Client: The target is a transposase from Lactobacillales, possibly a single domain of it: MSIRYSQDFKDSLVKLHQEGRSLKSLAEEFGPSKDSIAIWVKQATPIMIKGQSKTLKDVKQLEKRLAILEEENEILSRIA

The starting minibinder is: PSPPERLVMIAEEFAASGLSAEEFARRRGISLHEGLAIAYMAAAVLASMGRERLRRVAEKMARRLKRLIEEAES

Predicted structure:
């Protein structure tokens, strides 16, 4: 039995931490390790890219879309 | 009870209560954000246990709480 944490759940813990809950208290109540929660908090922290505020999630989503487009272009190039 | 077991018990209490998600959270003395985290975690645990009917109840609770939070913060 393994638990897969949804992004919505991770976001909800990040929000609680931002409101003042400690990483330790969240880990004790919900189960994920405090190290995991710390990573999720860091991933949600905005960073500046080309003068615009982006989260790490936003950057990863763009990378995912680029990979899909590159795959689609390769498939199209194979169709004679 | 372990953390996953406590969260499942809360989801079972909600399903049996007949209360709105907001009223359930209020009676338990928890914020809407805490209730949302509980509902999401309960859904994840119930999915891992194969308890799909109760998982859907937890997911419904999560959706209603998320909507209420969005309305309150708009």
């Amino acid at each position: 039995m393994s638990i897969r944490y949804s992004q919505d759940f991770k976001d909800s813990l990040v929000k609680l931490h931002q409101e003042g809950r400690s990483l330790k208290s969240l880990a004790e109540e919900f189960g994920p390790s405090k190290d995991s929660i710390a990573i999720w908090v860091k991933q949600a922290t905005p960073i500046m890219i080309k003068g615009q505020s982006k989260t790490l999630k936003d950057v990863k989503q763009l990378e995912k879309r680029l990979a899909i487009l590159e795959e689609e272009n390769e498939i199209l190039s194979r169709i004679a | 009870p372990s953390p996953p077991e406590r969260l499942v018990m809360i989801a079972e209490e909600f399903a049996a209560s007949g209360l709105s998600a907001e009223e359930f959270a209020r009676r338990r003395g928890i914020s809407l954000h805490e209730g949302l985290a509980i509902a999401y975690m309960a859904a994840a645990v119930l999915a891992s246990m194969g308890r799909e009917r109760l998982r859907r109840v937890a997911e419904k609770m999560a959706r209603r709480l998320k909507r209420l939070i969005e309305e309150a913060e708009s």

Consultant: All structures and binding outcomes here are computer predictions, not measurements.

Client: Is the effect of the binder edit A44D on affinity positive, negative, or null?

Consultant: Strongly positive, by prediction. On binder helix 3, A44 only grazes target I3 and R4. D44 rests against target Y5 and S6 and hydrogen bonds to both the backbone and side chain of S6. A short carboxylate seems well matched to the donors on this loop. This variant becomes the parent sequence.

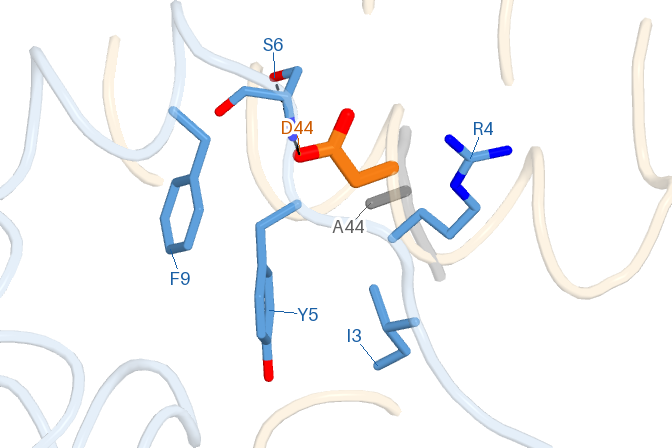
A44D beside target I3, R4, Y5, S6 and F9, with the old side chain gray, the new one orange and target residues blue. Each close-up shows one of several predicted models, with close polar atoms joined by dashes; the text follows the consensus of the predictions, so the two can differ.

Client: Would the binder bind better or worse after V45M?

Consultant: Much worse, the predictions say. V45 on helix 3 touches target I3. Methionine reaches target M1 as well, but binder M41 loses its contact with target F30. The longer side chain may disturb the packing nearby, so V45 stays.

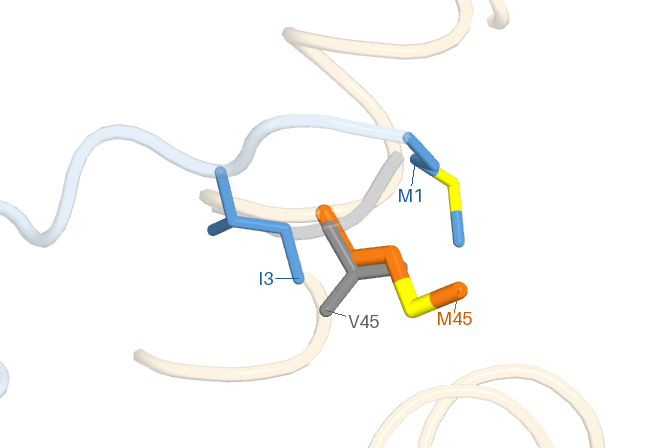
V45M with target M1 and I3.

Client: How's binding affected by P3S?

Consultant: Very negatively, as modelled. P3, at the start of helix 1, lies against target E29, F30 and G31. With serine, the binder has no reliable placement on the target. A small polar side chain probably cannot replace the packing of the rigid proline ring.

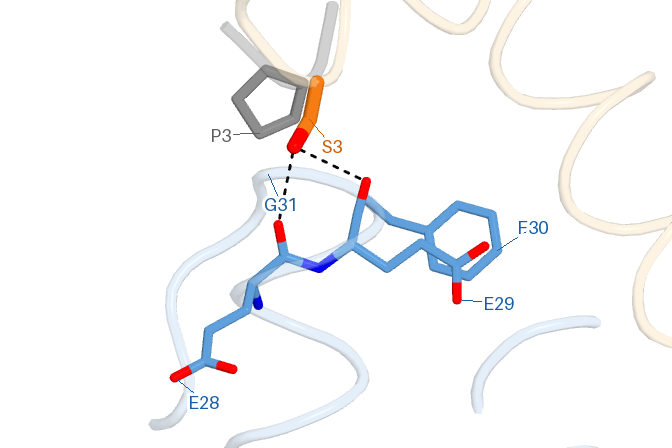
P3S with target E28, E29, F30 and G31.

Client: Is M41L expected to be affinity-enhancing or affinity-reducing?

Consultant: Expected to be reducing. M41 on helix 3 meets three target aromatics, Y5, F9 and F30. Leucine keeps the first two but misses F30, and binder P3 also loses target F30 and G31. Binder E73 comes near target E19, a like charge. Leucine's branched shape may seat the binder less comfortably.

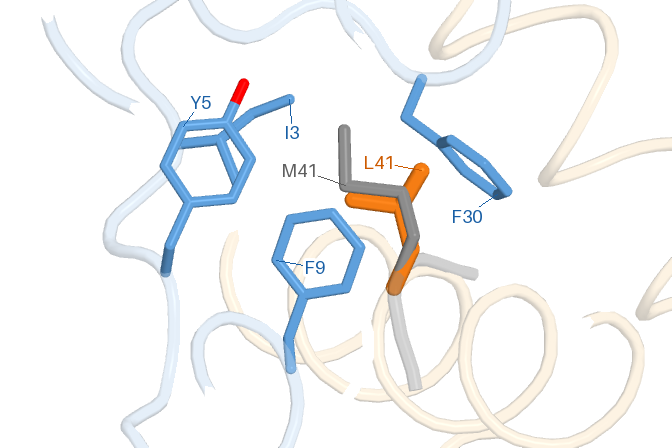
M41L with target I3, Y5, F9 and F30.

Client: Give me a call on D44M: keep, cut, or indifferent?

Consultant: Cut; predicted binding worsens sharply. Methionine cannot reproduce the hydrogen bonds from aspartate to target S6, which may be why no dependable bound arrangement emerges.

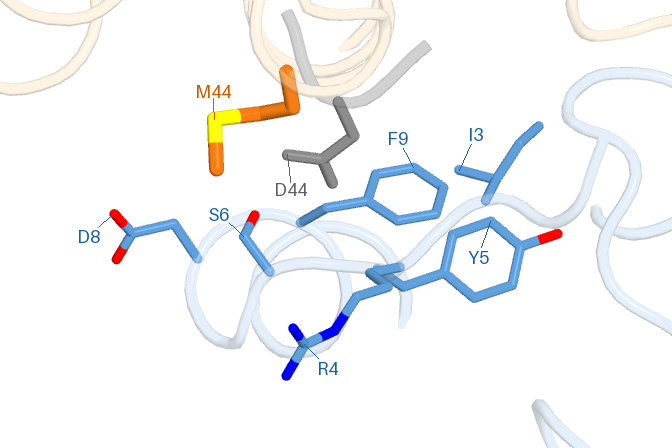
D44M laid onto the parent sequence's pose, near target R4, Y5, S6 and D8.

Client: I'm curious whether P3R leaves the target bound more firmly than the parent sequence does.

Consultant: No, far less firmly in the prediction. Arginine hydrogen bonds to the backbone of target E28 and touches E28 and E29, but gives up proline's contacts with F30 and G31. Binder M41 loses target F30 too. A positive charge looks attractive beside two glutamates, yet packing around F30 appears to matter more.

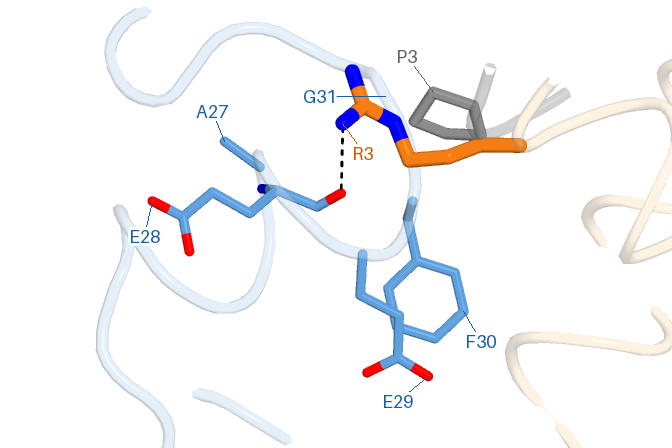
P3R with target A27 through G31.

Client: Is the effect of R6N positive, negative, or null?

Consultant: Predicted to be heavily negative. R6 on binder helix 1 donates a hydrogen bond to the backbone of target E29. Asparagine may be too short to bridge that gap, though this variant's placement is too uncertain to tell.

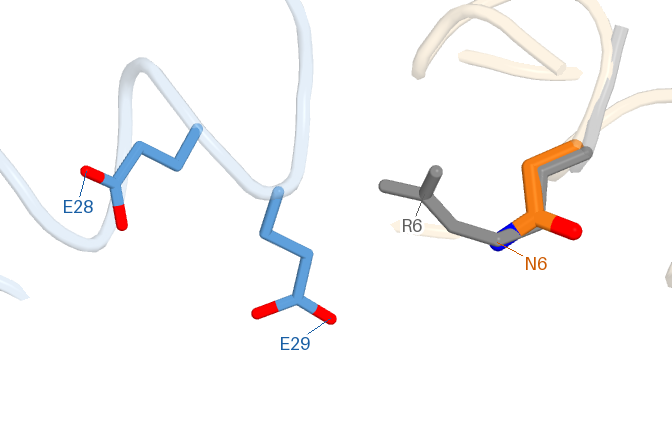
R6N overlaid on the parent sequence's pose, with target E28 and E29.

Client: Would the binder bind better or worse after P3F?

Consultant: Far worse, as computed. No trustworthy complex emerges, so a large hydrophobic ring does not appear to substitute for proline against target E29, F30 and G31. Together with serine and arginine, this suggests that the position depends on proline's compact shape or constrained backbone.

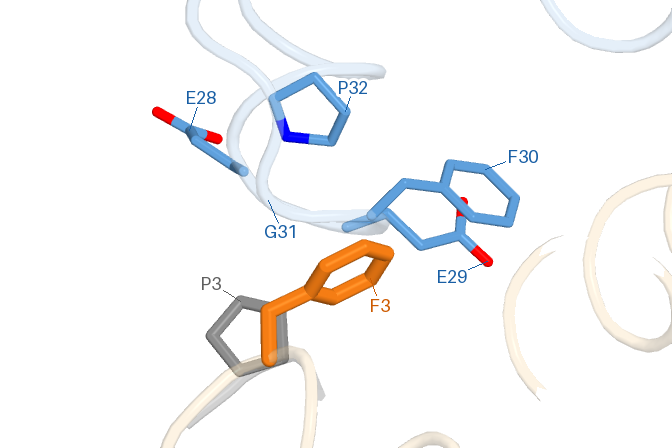
P3F placed on the parent sequence's pose, with target E28 through P32.

Client: How's binding affected by A25I, Y40H and D44A together?

Consultant: Negatively, according to the prediction. Position 25 on helix 2 has no lasting target contact with either residue. On helix 3, Y40 touches target D8, F9 and S12, while histidine keeps only D8 and F9. A44 gives up the hydrogen bonds to target S6 and merely brushes I3 and R4.

Elsewhere, binder E34, A37 and M41 gain target L16, F9 and I3, respectively, while binder P3 loses target F30 and G31, and P4 loses target I3. D44A is a likely contributor, since it reverses the first edit, but the roles of the other two cannot be separated.

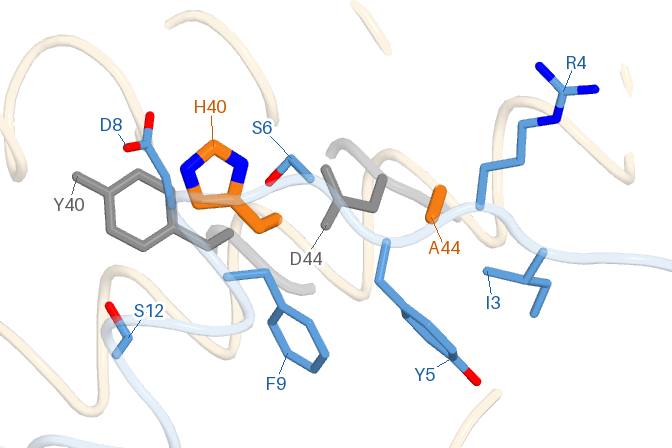
Y40H and D44A with target Y5, S6, D8, F9 and S12.

Client: Is the combination of H33T, D44I and S48L expected to enhance or reduce affinity?

Consultant: Expected to reduce it greatly. All three sit on helix 3, where H33 meets target K15 and E19, D44 bonds to target S6, and S48 touches target M1. The variant cannot be placed with confidence. Losing aspartate is a plausible cause, but no single edit is isolated.

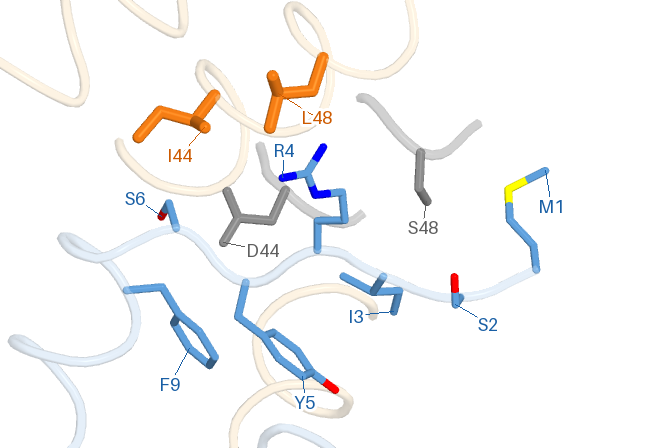
D44I and S48L laid onto the parent sequence's pose, with target M1 through S6 and F9.

Client: Your call on D44E: keep, cut, or indifferent?

Consultant: Cut; modelled binding falls steeply. Glutamate keeps the charge, yet the binder finds no convincing position. Its extra methylene probably carries the carboxylate out of line with target S6, suggesting that length matters as well as charge.

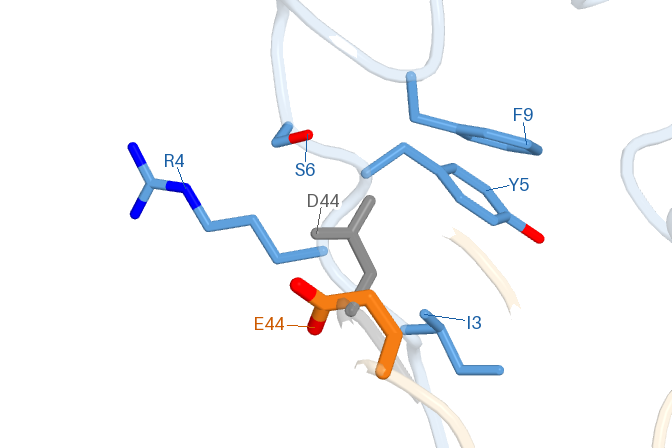
D44E with target I3, R4, Y5, S6 and F9.

Client: I'd like your insight on whether H33Y holds the target more firmly than the parent sequence does.

Consultant: No, it is predicted to hold much less firmly. Tyrosine lies against target K15 and E19 just as histidine does, so the contacts don't explain the drop. The parent sequence still carries only A44D.

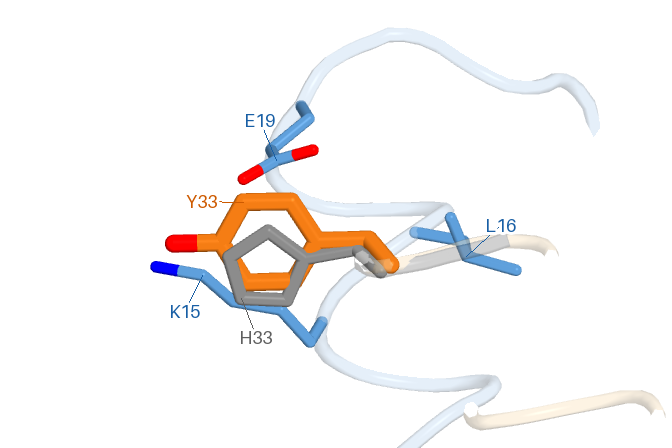
H33Y with target K15, L16 and E19.

Client: Is the effect of A47R on affinity positive, negative, or null?

Consultant: Positive, by a large predicted margin. A47 on helix 3 makes no consistent contact with the target, whereas arginine reaches the backbone of target R4 and forms a hydrogen bond. That likely adds a hold on the same loop that binder D44 engages. A47R joins the parent sequence.

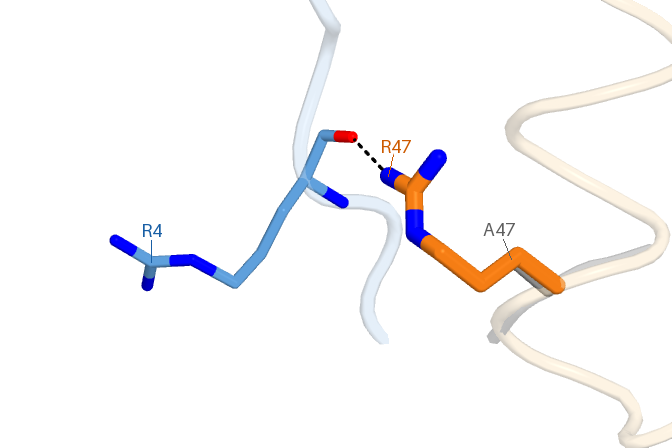
A47R with target R4.

Client: Would the binder bind better or worse after D44F?

Consultant: Much worse, going by the prediction. Phenylalanine lies along target I3, R4 and Y5 but cannot hydrogen bond to S6. Binder P3 and M41 both lose target F30, and binder P4 loses target I3. The added bulk seems to cost both the polar anchor and packing farther away.

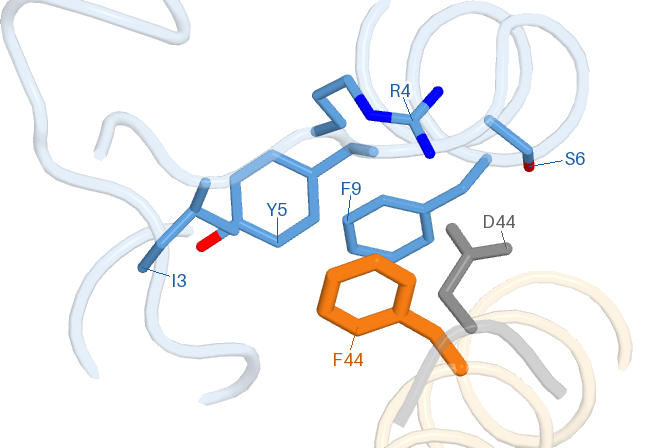
D44F with target I3, R4, Y5, S6 and F9.

Client: How's binding affected by K60R?

Consultant: It isn't, really, as modelled. Neither residue at this helix 4 position keeps in contact with the target, and both are positively charged, which fits a flat result. The parent sequence retains K60.

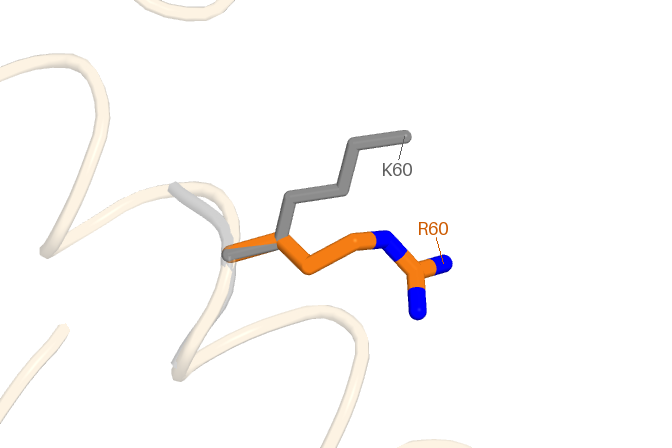
K60R, with no target residue close enough to be drawn.

Client: Are H33L, M41G and V45T together expected to be affinity-enhancing or affinity-reducing?

Consultant: Expected to be enhancing. L33 keeps the contacts with target K15 and E19 and adds L16, a natural hydrophobic partner. G41 gives up methionine's packing against target Y5, F9 and F30, leaving only a faint touch on F9. T45 meets target I3 as valine does. Binder R6 loses its bond to the target E29 backbone, and Y40 loses target S12.

The leucine contact may outweigh those losses, or glycine may let the helix settle differently, but no edit can be credited alone. All three enter the parent sequence.

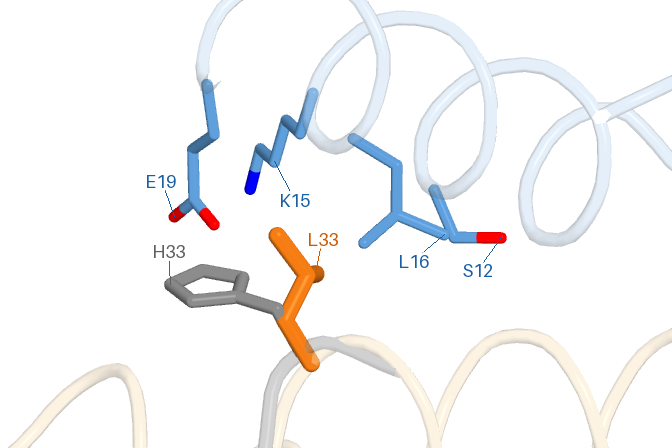
H33L with target S12, K15, L16 and E19.

Client: Give me a call on L7I, E34I and A37D as a set: keep, cut, or indifferent?

Consultant: Cut; computed binding is far weaker. L7 on helix 1 and A37 on helix 3 both rest on target F30, while E34 forms a salt bridge with target R21. The variant has no well-defined bound position. Removing the bridge, putting a charge beside F30 and changing the branching at position 7 could each contribute.

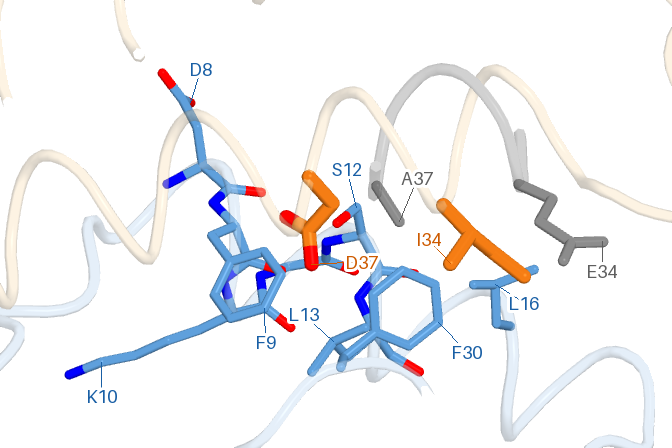
A37D and E34I overlaid on the parent sequence's pose, with target F9, S12, L13, L16 and F30.

Client: I'm curious whether E34T leaves the target more firmly bound than the parent sequence does.

Consultant: No, far less firmly, by prediction. E34 pairs with target R21, despite lying near the like charge of target E29. Threonine loses that salt bridge and only skims target L16, and the binder shifts position. The attraction to R21 seems worth more than any relief from repulsion.

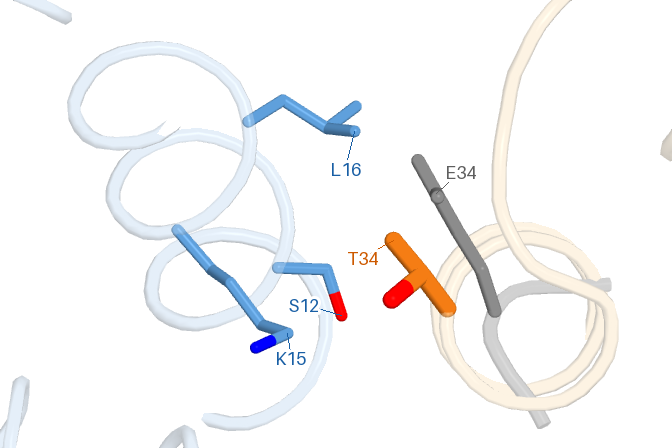
E34T with the old binder laid onto the new pose, beside target S12, K15 and L16.

Client: Is the effect of D44L positive, negative, or null?

Consultant: Predicted to be strongly negative. Leucine resembles aspartate in shape, but its side chain cannot hydrogen bond to target S6, and the binder's placement becomes unreliable. Like the other edits here, this points to a need for a short, well-placed acceptor.

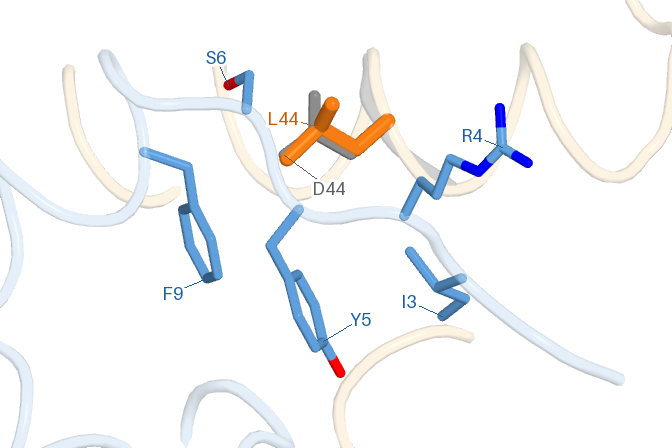
D44L placed on the parent sequence's pose, with target I3, R4, Y5, S6 and F9.

Client: Which variant comes out best overall?

Consultant: The one carrying H33L, M41G, A44D, V45T and A47R. It is predicted to bind far better than the starting design, with a confidently modelled interface. Its sequence is: PSPPERLVMIAEEFAASGLSAEEFARRRGISLLEGLAIAYGAADTLRSMGRERLRRVAEKMARRLKRLIEEAES

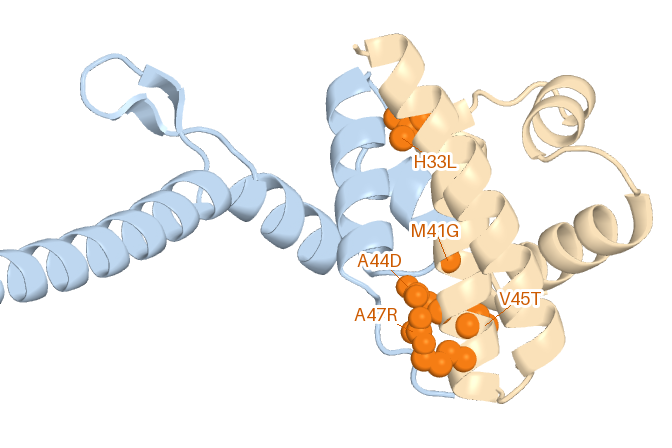
The whole final complex, with the target pale blue, the binder pale orange and side chains that differ from the start as orange spheres.

Client: What does this target want from a binder?

Consultant: The predictions favor a precise polar contact with the target's N-terminal loop, supplied by binder D44 bonding to S6. Arginine at binder position 47 is also favored, although its bond to the target R4 backbone is not among the final design's steady contacts. Binder P4 and T45 cover target I3, and M49 meets target M1.

Around target F30, they favor nonpolar packing, provided by binder P3, L7, A37 and I38. Nearby, the long side chain of binder R6 reaches the target backbone, at E28 in the final design. Along helix 3, Y40 lies on target D8 and F9, and E34 supplies a negative charge for target R21. Binder L33, against target K15, L16 and E19, is supported only in combination with G41 and T45.

The predictions argue against replacing binder D44, even with glutamate, replacing P3, shortening R6 or removing the E34 salt bridge. H33Y, M41L and V45M are disfavored as single edits too. A new contact is no guarantee of better predicted binding, since several variants gain one while losing packing on target F30 and fare worse.